# Nanobody swaps against a Pseudomonas LprI-domain protein

The target was a lysozyme inhibitor LprI N-terminal domain-containing protein from Pseudomonas.

Target sequence: MRYEAAPANAAAHASPESAQPESETDLNQNRAEQCRKELDVLKVYNKASYVKYEAEYQAIAAKTAKYMEIKDSLGSDLNYMVMPAYQFQIREFCFRVKTRLSELVLRQAK

Starting nanobody, numbered sequentially rather than by an antibody scheme: DVQLQESGGGLVQAGGSLRLSCAASGSISSFYAVGWWRQAPGKEREFVARIDNQGGTDLADSVKGRFTISIDSAENTLALQMNRLKPEDTAVYYCFAQDLYFYWGQGTQVTVSS

A model of the two together, with the target as the first chain:
């Protein structure tokens, strides 16, 4: 299974696949699934945190959708710079969600 | 692992209908959005339709009134009903699912003869 901006032009052919290793792709997919689960759990622990991070999730997803619409128009050099920026934003966001959930869970366990 | 598999493509006469399906290995309702893109030979990929996790739908202007997108939660499938097909609709149709990343199927060919 692939997660990348959009499928490459299959008419020119070959696997147009990004250079990402398969293990890195699986790791990102697992992190995204876990991130969604952890965000949903925040709702149970603290509604204000959930609302904040859900709005951020929606904003990031919307930005990624817009990038998808223009990706083919940007050329490889620009995409090489822009794609990692989105990937970093996603990873950093999900880390913040996990950190906030961990804080809340530990507080309640005391 | 998210796996998407399209089916239902084929050859159809102009004015006809086709129904595309996309089966997903994970729960479709858990994504931010699911939908369809297409690519005609020699052209850039084109957005076709999307359903978000709030139930909102969005269709490209070129297909509004002719295509309908829907989710069958019981079968865990996404469908695209394509009516009044035109030769301009000829393309490979790709199912996608989106959380913070995009996931793509391998595509199904739709060919509309005049």
């Amino acid at each position: 299974m692939r997660y990348e901006a959009a499928p490459a032009n299959a008419a020119a052919h070959a696997s147009p696949e990004s250079a990402q290793p398969e293990s890195e792709t699986d790791l990102n997919q697992n992190r995204a699934e876990q991130c969604r689960k952890e965000l949903d759990v925040l709702k149970v622990y603290n509604k204000a945190s959930y609302v904040k991070y859900e709005a951020e999730y929606q904003a990031i997803a919307a930005k990624t959708a817009k990038y998808m619409e223009i990706k083919d128009s940007l050329g490889s050099d620009l995409n090489y710079m822009v794609m990692p920026a989105y990937q970093f934003q996603i990873r950093e966001f999900c880390f913040r969600v996990k950190t906030r959930l961990s804080e809340l869970v530990l507080r309640q366990a005391k | 692992d998210v796996q998407l598999q399209e089916s239902g493509g084929g050859l159809v006469q102009a004015g006809g209908s086709l129904r595309l399906s996309c089966a997903a290995s994970g729960s479709i309702s858990s994504f931010y959005a699911v939908g369809w893109w297409r690519q005609a030979p020699g052209k850039e990929r084109e957005f076709v339709a999307r359903i978000d996790n709030q139930g909102g739908t969005d269709l490209a202007d070129s297909v509004k009134g002719r295509f309908t997108i829907s989710i069958d939660s019981a079968e865990n499938t996404l469908a695209l009903q394509m009516n009044r097909l035109k030769p301009e609709d000829t393309a490979v149709y790709y199912c996608f699912a989106q959380d913070l990343y995009f996931y793509w199927g391998q595509g199904t060919q739709v060919t509309v003869s005049s």

All structures and binding outcomes here were computational predictions, not measurements.

## CDR3 and the target's helices

According to the structural model, L100I greatly decreased binding relative to the starting design. Leu100 in the binder's CDR3 had rested against target Tyr57, Ile60, Ile90 and Phe93, but the mutant could not be placed reliably. Isoleucine is similarly hydrophobic, so its branching next to the backbone may have been a poor fit.

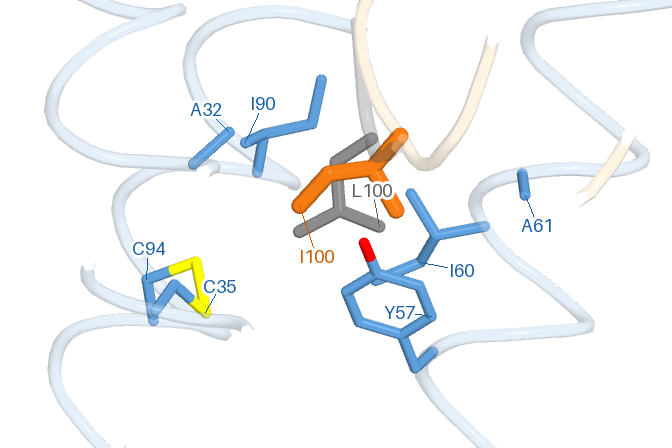
L100I near target Tyr57, Ile60 and Ile90, with the old side chain gray, the new one orange and target residues blue. Here and below, any dashes link polar atoms that lie close in one sampled model; a bond that most other predictions lack is treated as absent in the text.

Flagging S30Q+Q98W+L100W+Y103R: predicted to be much looser than the start. Binder Gln98 had hydrogen-bonded to the backbone of target Ala61 and binder Tyr103 had leaned on target Gln29, while CDR1 Ser30 had no lasting contact. No dependable pose emerged. Two new tryptophans may have crowded CDR3.

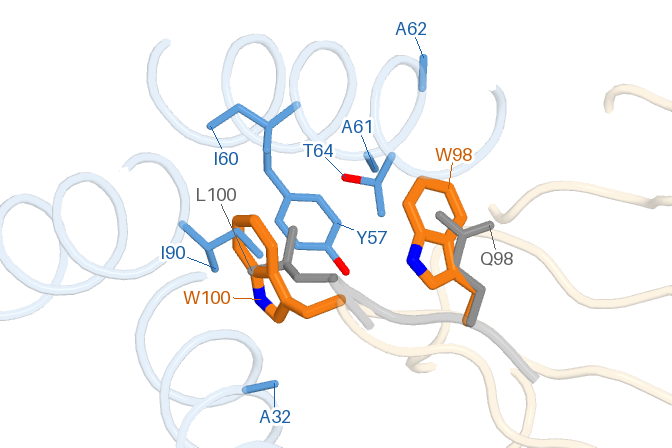
L100W and Q98W near target Tyr57, Ala61 and Thr64.

Looked at L100S+Y101F+F102A next; the predicted call was sharply reduced binding. Binder Tyr101 had contacted target Asn28, Ala32 and Ile90, and binder Phe102 had covered target Thr64, Ala65 and Met68. The mutant's placement was uncertain, plausibly because serine and alanine left CDR3 with much less nonpolar surface.

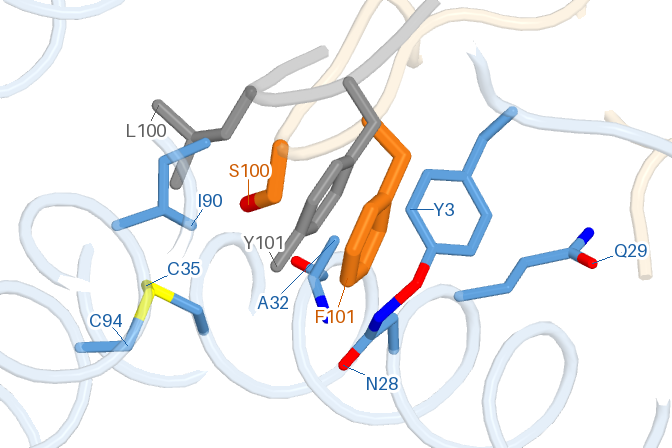
L100S and Y101F laid onto the earlier pose, near target Asn28, Ala32 and Ile90.

Introducing Y32P+N53D+Y103S gave a steep decline in predicted binding. Tyr32 in CDR1 had lain against target Tyr57, Gln58 and Ala61, and Asn53 in CDR2 had grazed target Gln58. The mutant gave up two contacting rings, which may explain why it had no clear binding mode.

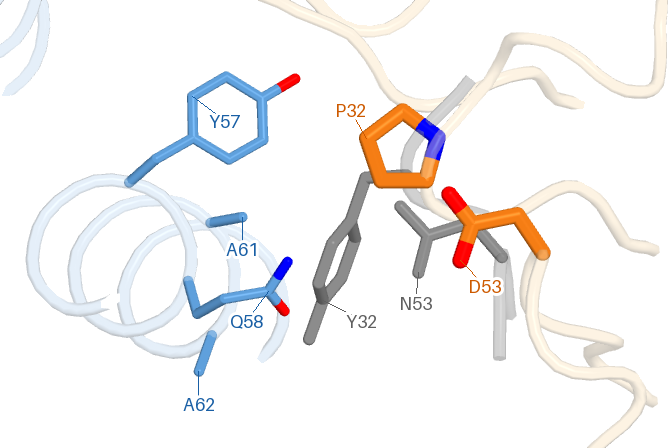
Y32P and N53D laid onto the earlier pose, near target Tyr57, Gln58 and Ala61.

As for Y32M+D99Y+F102A+Y103Q, the mutant was predicted to bind far worse. It removed three contacting aromatics and put a bulky one at binder position 99, where aspartate had only skimmed target Ala32, Tyr57 and Ala61. Without a trustworthy pose, the cause remained open, and the starting design stayed the best so far.

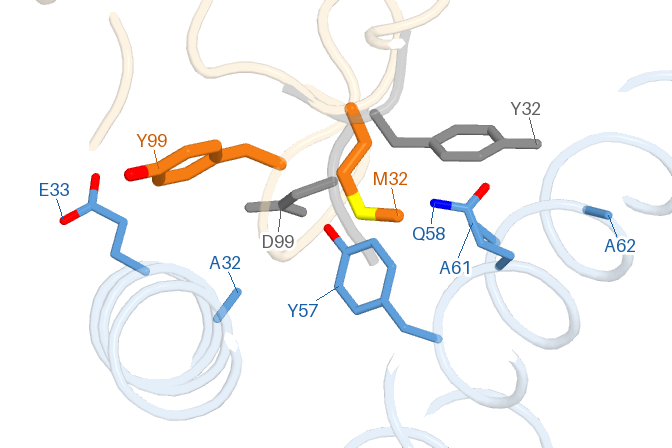
Y32M and D99Y laid onto the earlier pose, near target Ala32, Tyr57 and Ala61.

Compared with the best design so far, the binder carrying F102P showed a gain in predicted affinity. Proline kept the contact with target Met68 but not those with Thr64 and Ala65. The pose shifted: binder Val2 traded packing on target Gln29 for a backbone hydrogen bond with Glu33, and binder Tyr32 traded target Gln58 for Ala62. Proline restricts the backbone, so a more suitable loop shape may have outweighed the lost packing. The swap was carried forward.

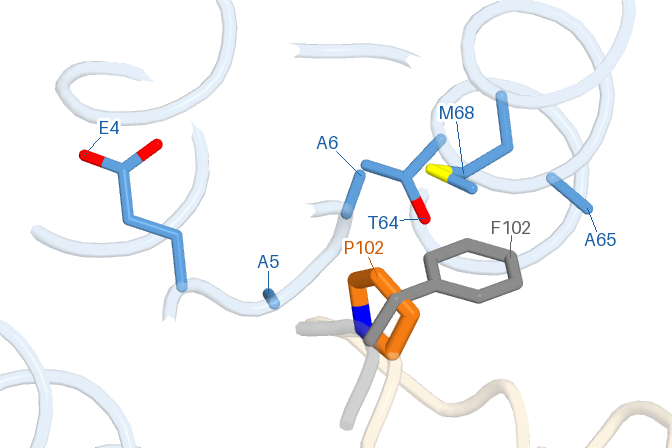
F102P near target Thr64, Ala65 and Met68.

## The binder loops around target Ala32 and Tyr57

According to the structural model, S30R+D99N+L100F increased binding over the F102P design. In a shifted pose, binder Phe100 kept leucine's contacts with target Tyr57, Ile60 and Ile90 and added Ala32, Ala61 and Phe93. Binder Asn99 retained a hydrogen bond to target Tyr57 and gained one to the backbone of target Ala32; its amide can donate hydrogen bonds, unlike a charged aspartate. CDR3's bonds to target Thr64 disappeared, and binder Arg30 made only glancing contact. Fuller hydrophobic packing and the new donor were both plausible causes. All three swaps were kept.

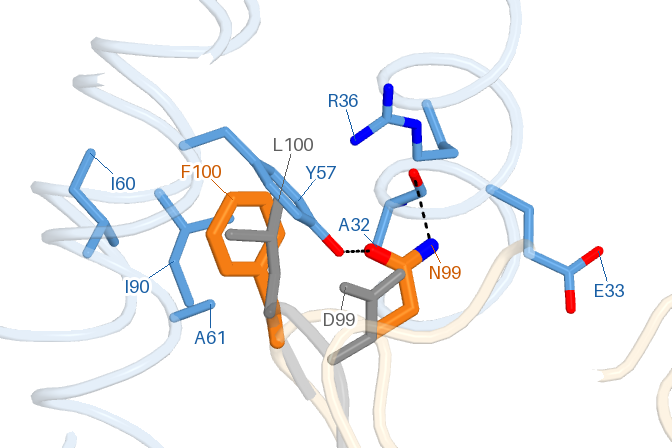
L100F and D99N near target Ala32, Tyr57, Ile60 and Ile90.

Flagging N99S+F100L+Y101S: predicted to be far looser than the best design so far. Binder Ser99 made neither of asparagine's hydrogen bonds, although Leu100 still reached the hydrophobic patch. Binder Ser101 touched only target Gln29, where tyrosine had spanned Asn28, Ala32, Gln87 and Ile90. The serines seemed too short to replace those contacts.

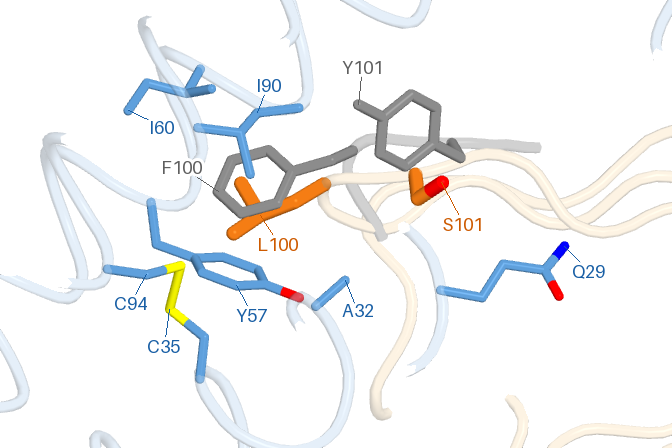
F100L and Y101S near target Gln29, Tyr57 and Ile90.

Looked at A33S+N53S+N99D; the predicted call was reduced binding. Binder Ser53 lost the hydrogen bond that asparagine made to target Gln58, and CDR1 position 33 stayed out of steady contact. As the pose moved, binder Asp99 kept its bond to target Tyr57 but exchanged the one to Ala32 for a backbone bond with Thr64. Either lost bond could have mattered.

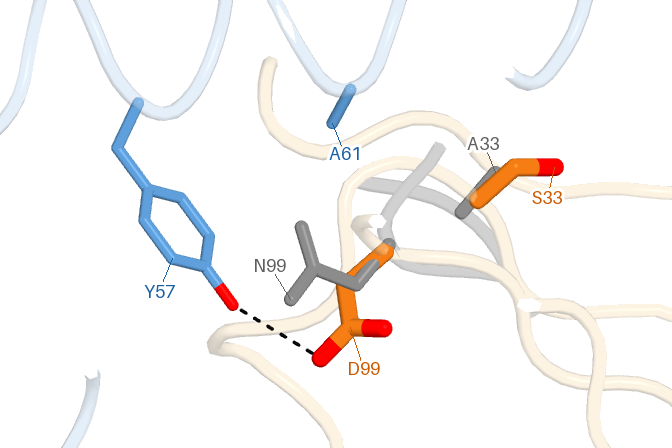
N99D and A33S with target Tyr57 and Ala61, the old binder laid onto the new pose.

Introducing N53H+Y101V+Y103H gave a large drop in predicted binding. The replaced residues had supplied the bond to target Gln58 and packing around target Asn28, Gln29 and Ile90. The model could not settle on a complex, perhaps partly because valine lacks tyrosine's reach.

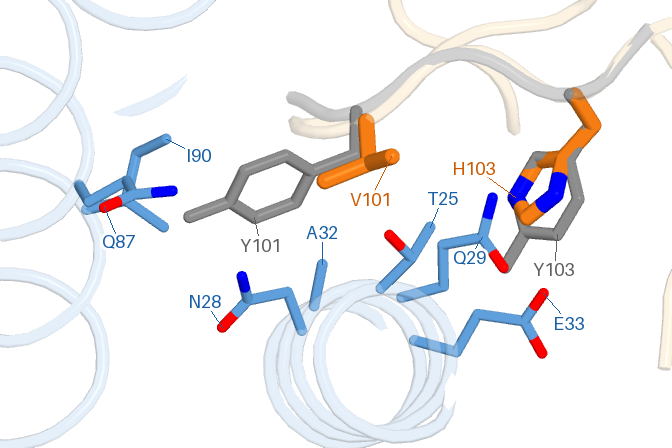
Y101V and Y103H laid onto the earlier pose, near target Asn28, Gln29 and Ile90.

The N99L+F100P+Y101V+Y103W mutant was predicted to bind much worse. It removed the hydrogen-bonding amide at binder position 99 and both rings touching target Ile90, while enlarging the ring beside target Gln29. No credible arrangement emerged to show which change mattered most.

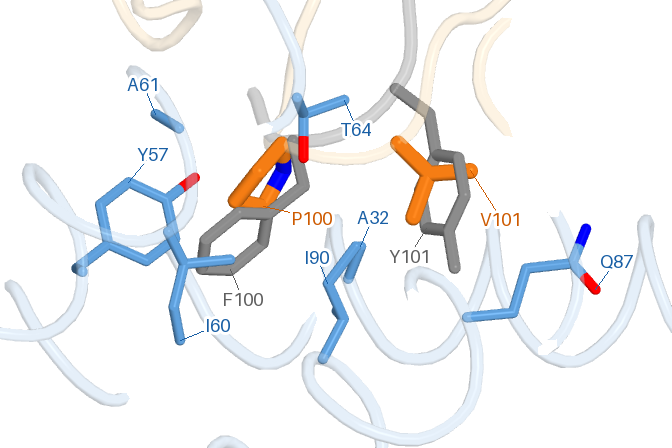
F100P and Y101V near target Tyr57, Ile60 and Ile90.

Compared with the best design so far, the binder carrying N99M+F100M+Y101I showed a loss of predicted affinity. The pose moved, with binder Met100 still on the hydrophobic patch. Binder Met99 lay against target Arg36 and Tyr57 without asparagine's hydrogen bonds, and binder Ile101 no longer reached target Asn28, Gln87 or Ile90. Nonpolar bulk apparently could not substitute for the amide and rings.

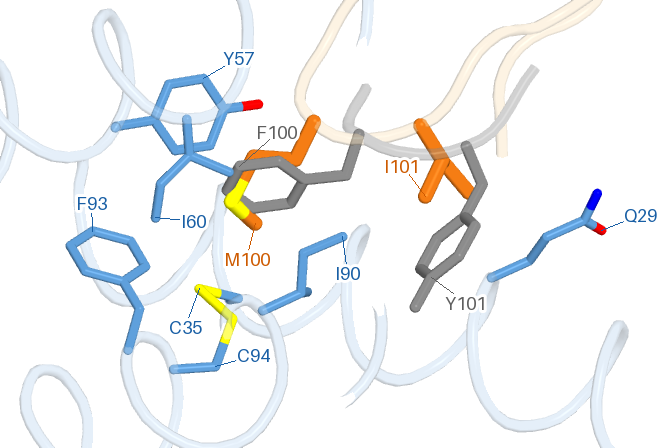
F100M and Y101I near target Gln29, Tyr57, Ile90 and Phe93.

According to the structural model, N99H decreased binding. Binder His99 rested on target Arg36 and made a backbone hydrogen bond with Tyr57, but lost both the bond and the packing at target Ala32. A new salt bridge from binder Arg30 to target Asp40 did not make up the difference. This single swap suggested that a compact amide suited the space between target Ala32 and Tyr57.

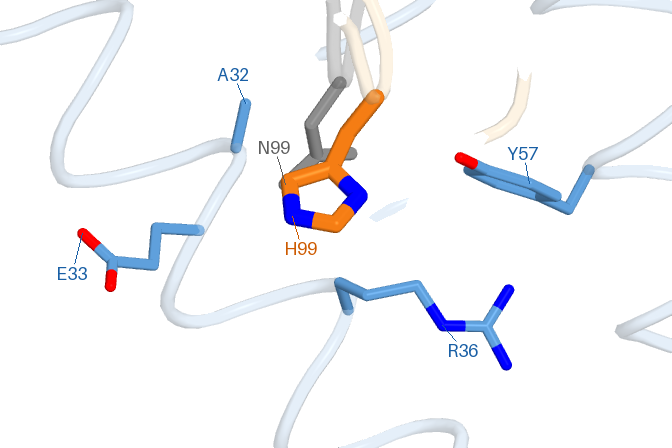
N99H near target Ala32, Arg36 and Tyr57.

## The flanks of CDR3 and neighbouring loops

Flagging Y32F+N53D+Y101F: predicted to be much looser than the best design so far. The swaps removed two hydroxyls from contacting rings and put a negative charge on the binder residue that had bonded to target Gln58. The mutant had no reliable pose, and the earlier contacts did not readily explain so large a loss.

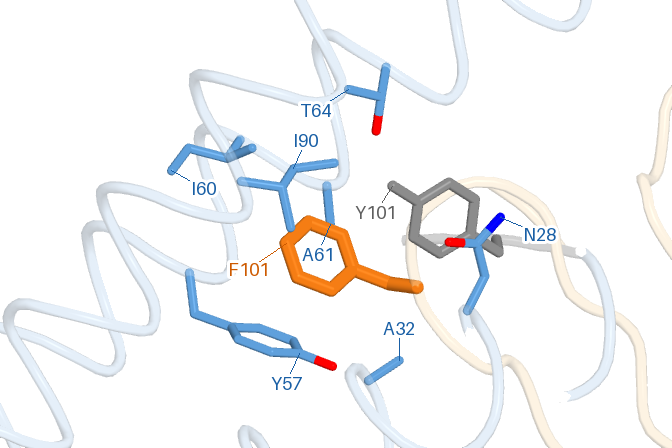
Y101F near target Asn28, Ala32 and Ile90.

Looked at I28F+A33Q+Q98N+P102Y; the predicted call was enhanced binding. Binder Tyr102 kept the backbone hydrogen bond with target Gln29 and added packing on Met68, whose sulfur-containing side chain pairs well with aromatic rings. Binder framework Arg45 gained a salt bridge to target Asp72. In CDR1, Phe28 made no lasting contact, while binder Gln33 and Asn98 only brushed target Ala65, where binder Gln98 had packed. The ring and salt bridge offered a likely explanation, though no swap was tested alone. All four were carried forward.

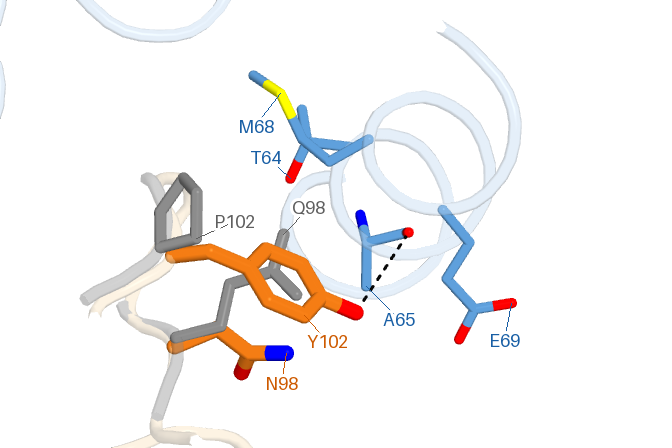
P102Y and Q98N near target Thr64, Ala65 and Met68.

Introducing Y32P+N99D+Y101F+Y103W into that design gave a steep fall in predicted binding. Binder Tyr32 had covered target Tyr57, Gln58, Ala61 and Ala62, while binder Asn99 and Tyr103 had bonded to the target backbone at Ala32 and Gln29, respectively. Disturbing these together may have been why the mutant could not be placed with confidence.

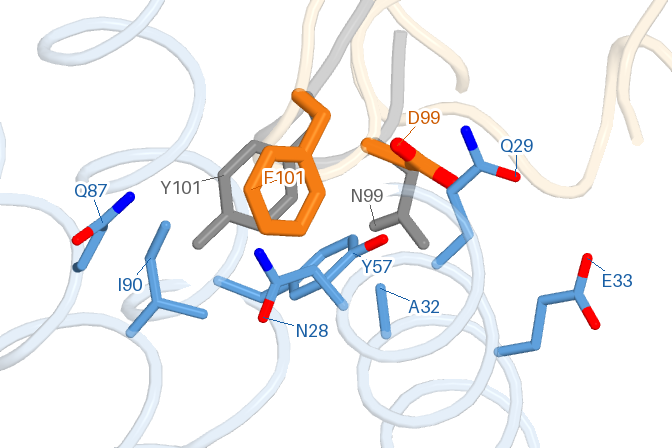
Y101F and N99D near target Asn28, Ala32, Tyr57 and Ile90.

As for F100L+Y101R+Y103K, the mutant was predicted to bind far worse. Binder Leu100 preserved phenylalanine's packing partners in a shifted pose, but binder Arg101 brought its positive charge close to target Arg91. Binder Lys103 lost the hydrogen bond to target Gln29, and binder Asn53 lost its bond to target Gln58. Repulsion and the missing bonds probably both contributed.

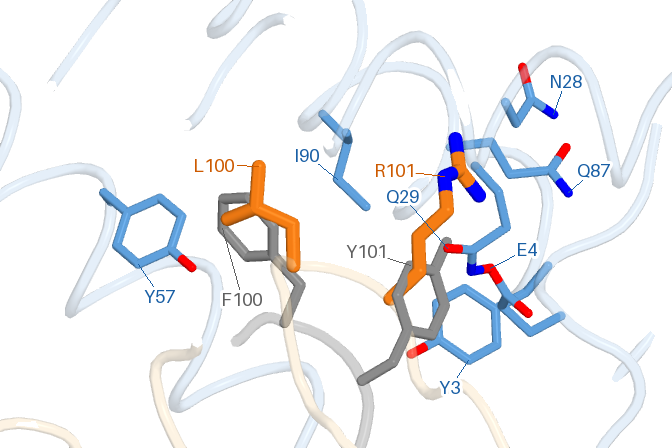
F100L and Y101R near target Asn28, Tyr57, Gln87 and Ile90.

Compared with the best design so far, the binder carrying R50K+F100L+Y102V+Y103L showed a large loss of predicted affinity. Arg50 in CDR2 had formed a salt bridge with target Glu69, which lysine did not keep despite its matching charge. The three aliphatic replacements retained their packing partners, but binder positions 102 and 103 lost their hydrogen bonds with target Gln29. The shifted pose also broke binder Arg45's salt bridge and binder Asn99's bonds to target Ala32 and Tyr57. New bonds to target Gln29, Ala61 and Thr64 apparently did not compensate.

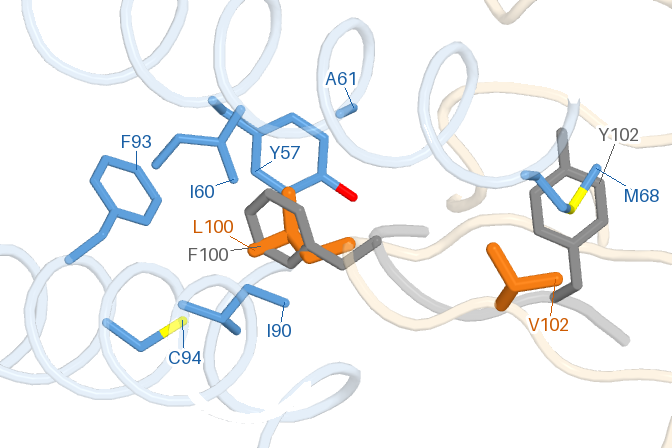
F100L and Y102V near target Tyr57, Met68, Ile90 and Phe93.

## The whole interface

The best design overall carried I28F+S30R+A33Q+Q98N+D99N+L100F+F102Y relative to the start. It was predicted to bind far better than the starting nanobody, with a confidently modelled interface.

Final sequence: DVQLQESGGGLVQAGGSLRLSCAASGSFSRFYQVGWWRQAPGKEREFVARIDNQGGTDLADSVKGRFTISIDSAENTLALQMNRLKPEDTAVYYCFANNFYYYWGQGTQVTVSS

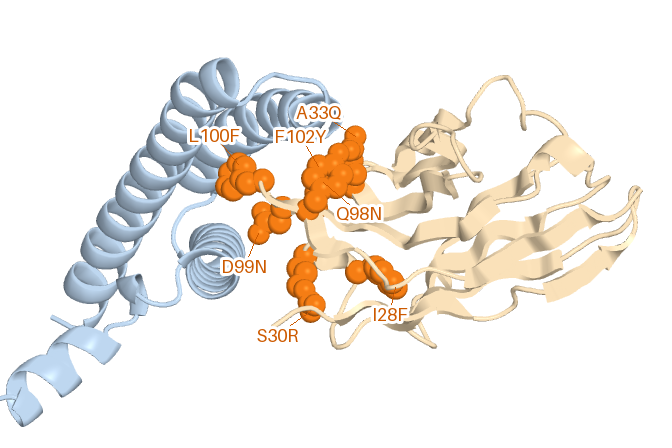
The final complex, with the target pale blue, the binder pale orange and side chains that differ from the start as orange spheres.

The predictions favored an interface carried by binder positions 99 to 103. At 99 they preferred asparagine, linking target Tyr57 to the backbone of target Ala32. At 100 they favored a hydrophobic side chain against target Tyr57, Ile60, Ile90 and Phe93: leucine was workable, and phenylalanine appeared in the best designs. Position 102 was more permissive, with proline and later tyrosine featuring in improvements and each able to contact target Met68.

Tyrosine was favored at binder position 101, reaching from target Asn28 to Ile90; at 103, bonding to target Gln29; and at 32, lying along the target helix from Tyr57 to Ala62. Every mutant that replaced one of these fared worse, although each carried other swaps too. Around this core, binder Asn53 bonded to target Gln58, and binder Arg45 and Arg50 paired with target Asp72 and Glu69.

The predictions argued most directly against isoleucine at binder position 100 and histidine at 99. Less directly, they disfavored shrinking the contacting tyrosines, placing a positive charge near target Arg91, and giving up the hydrogen bonds and salt bridges around the hydrophobic patch.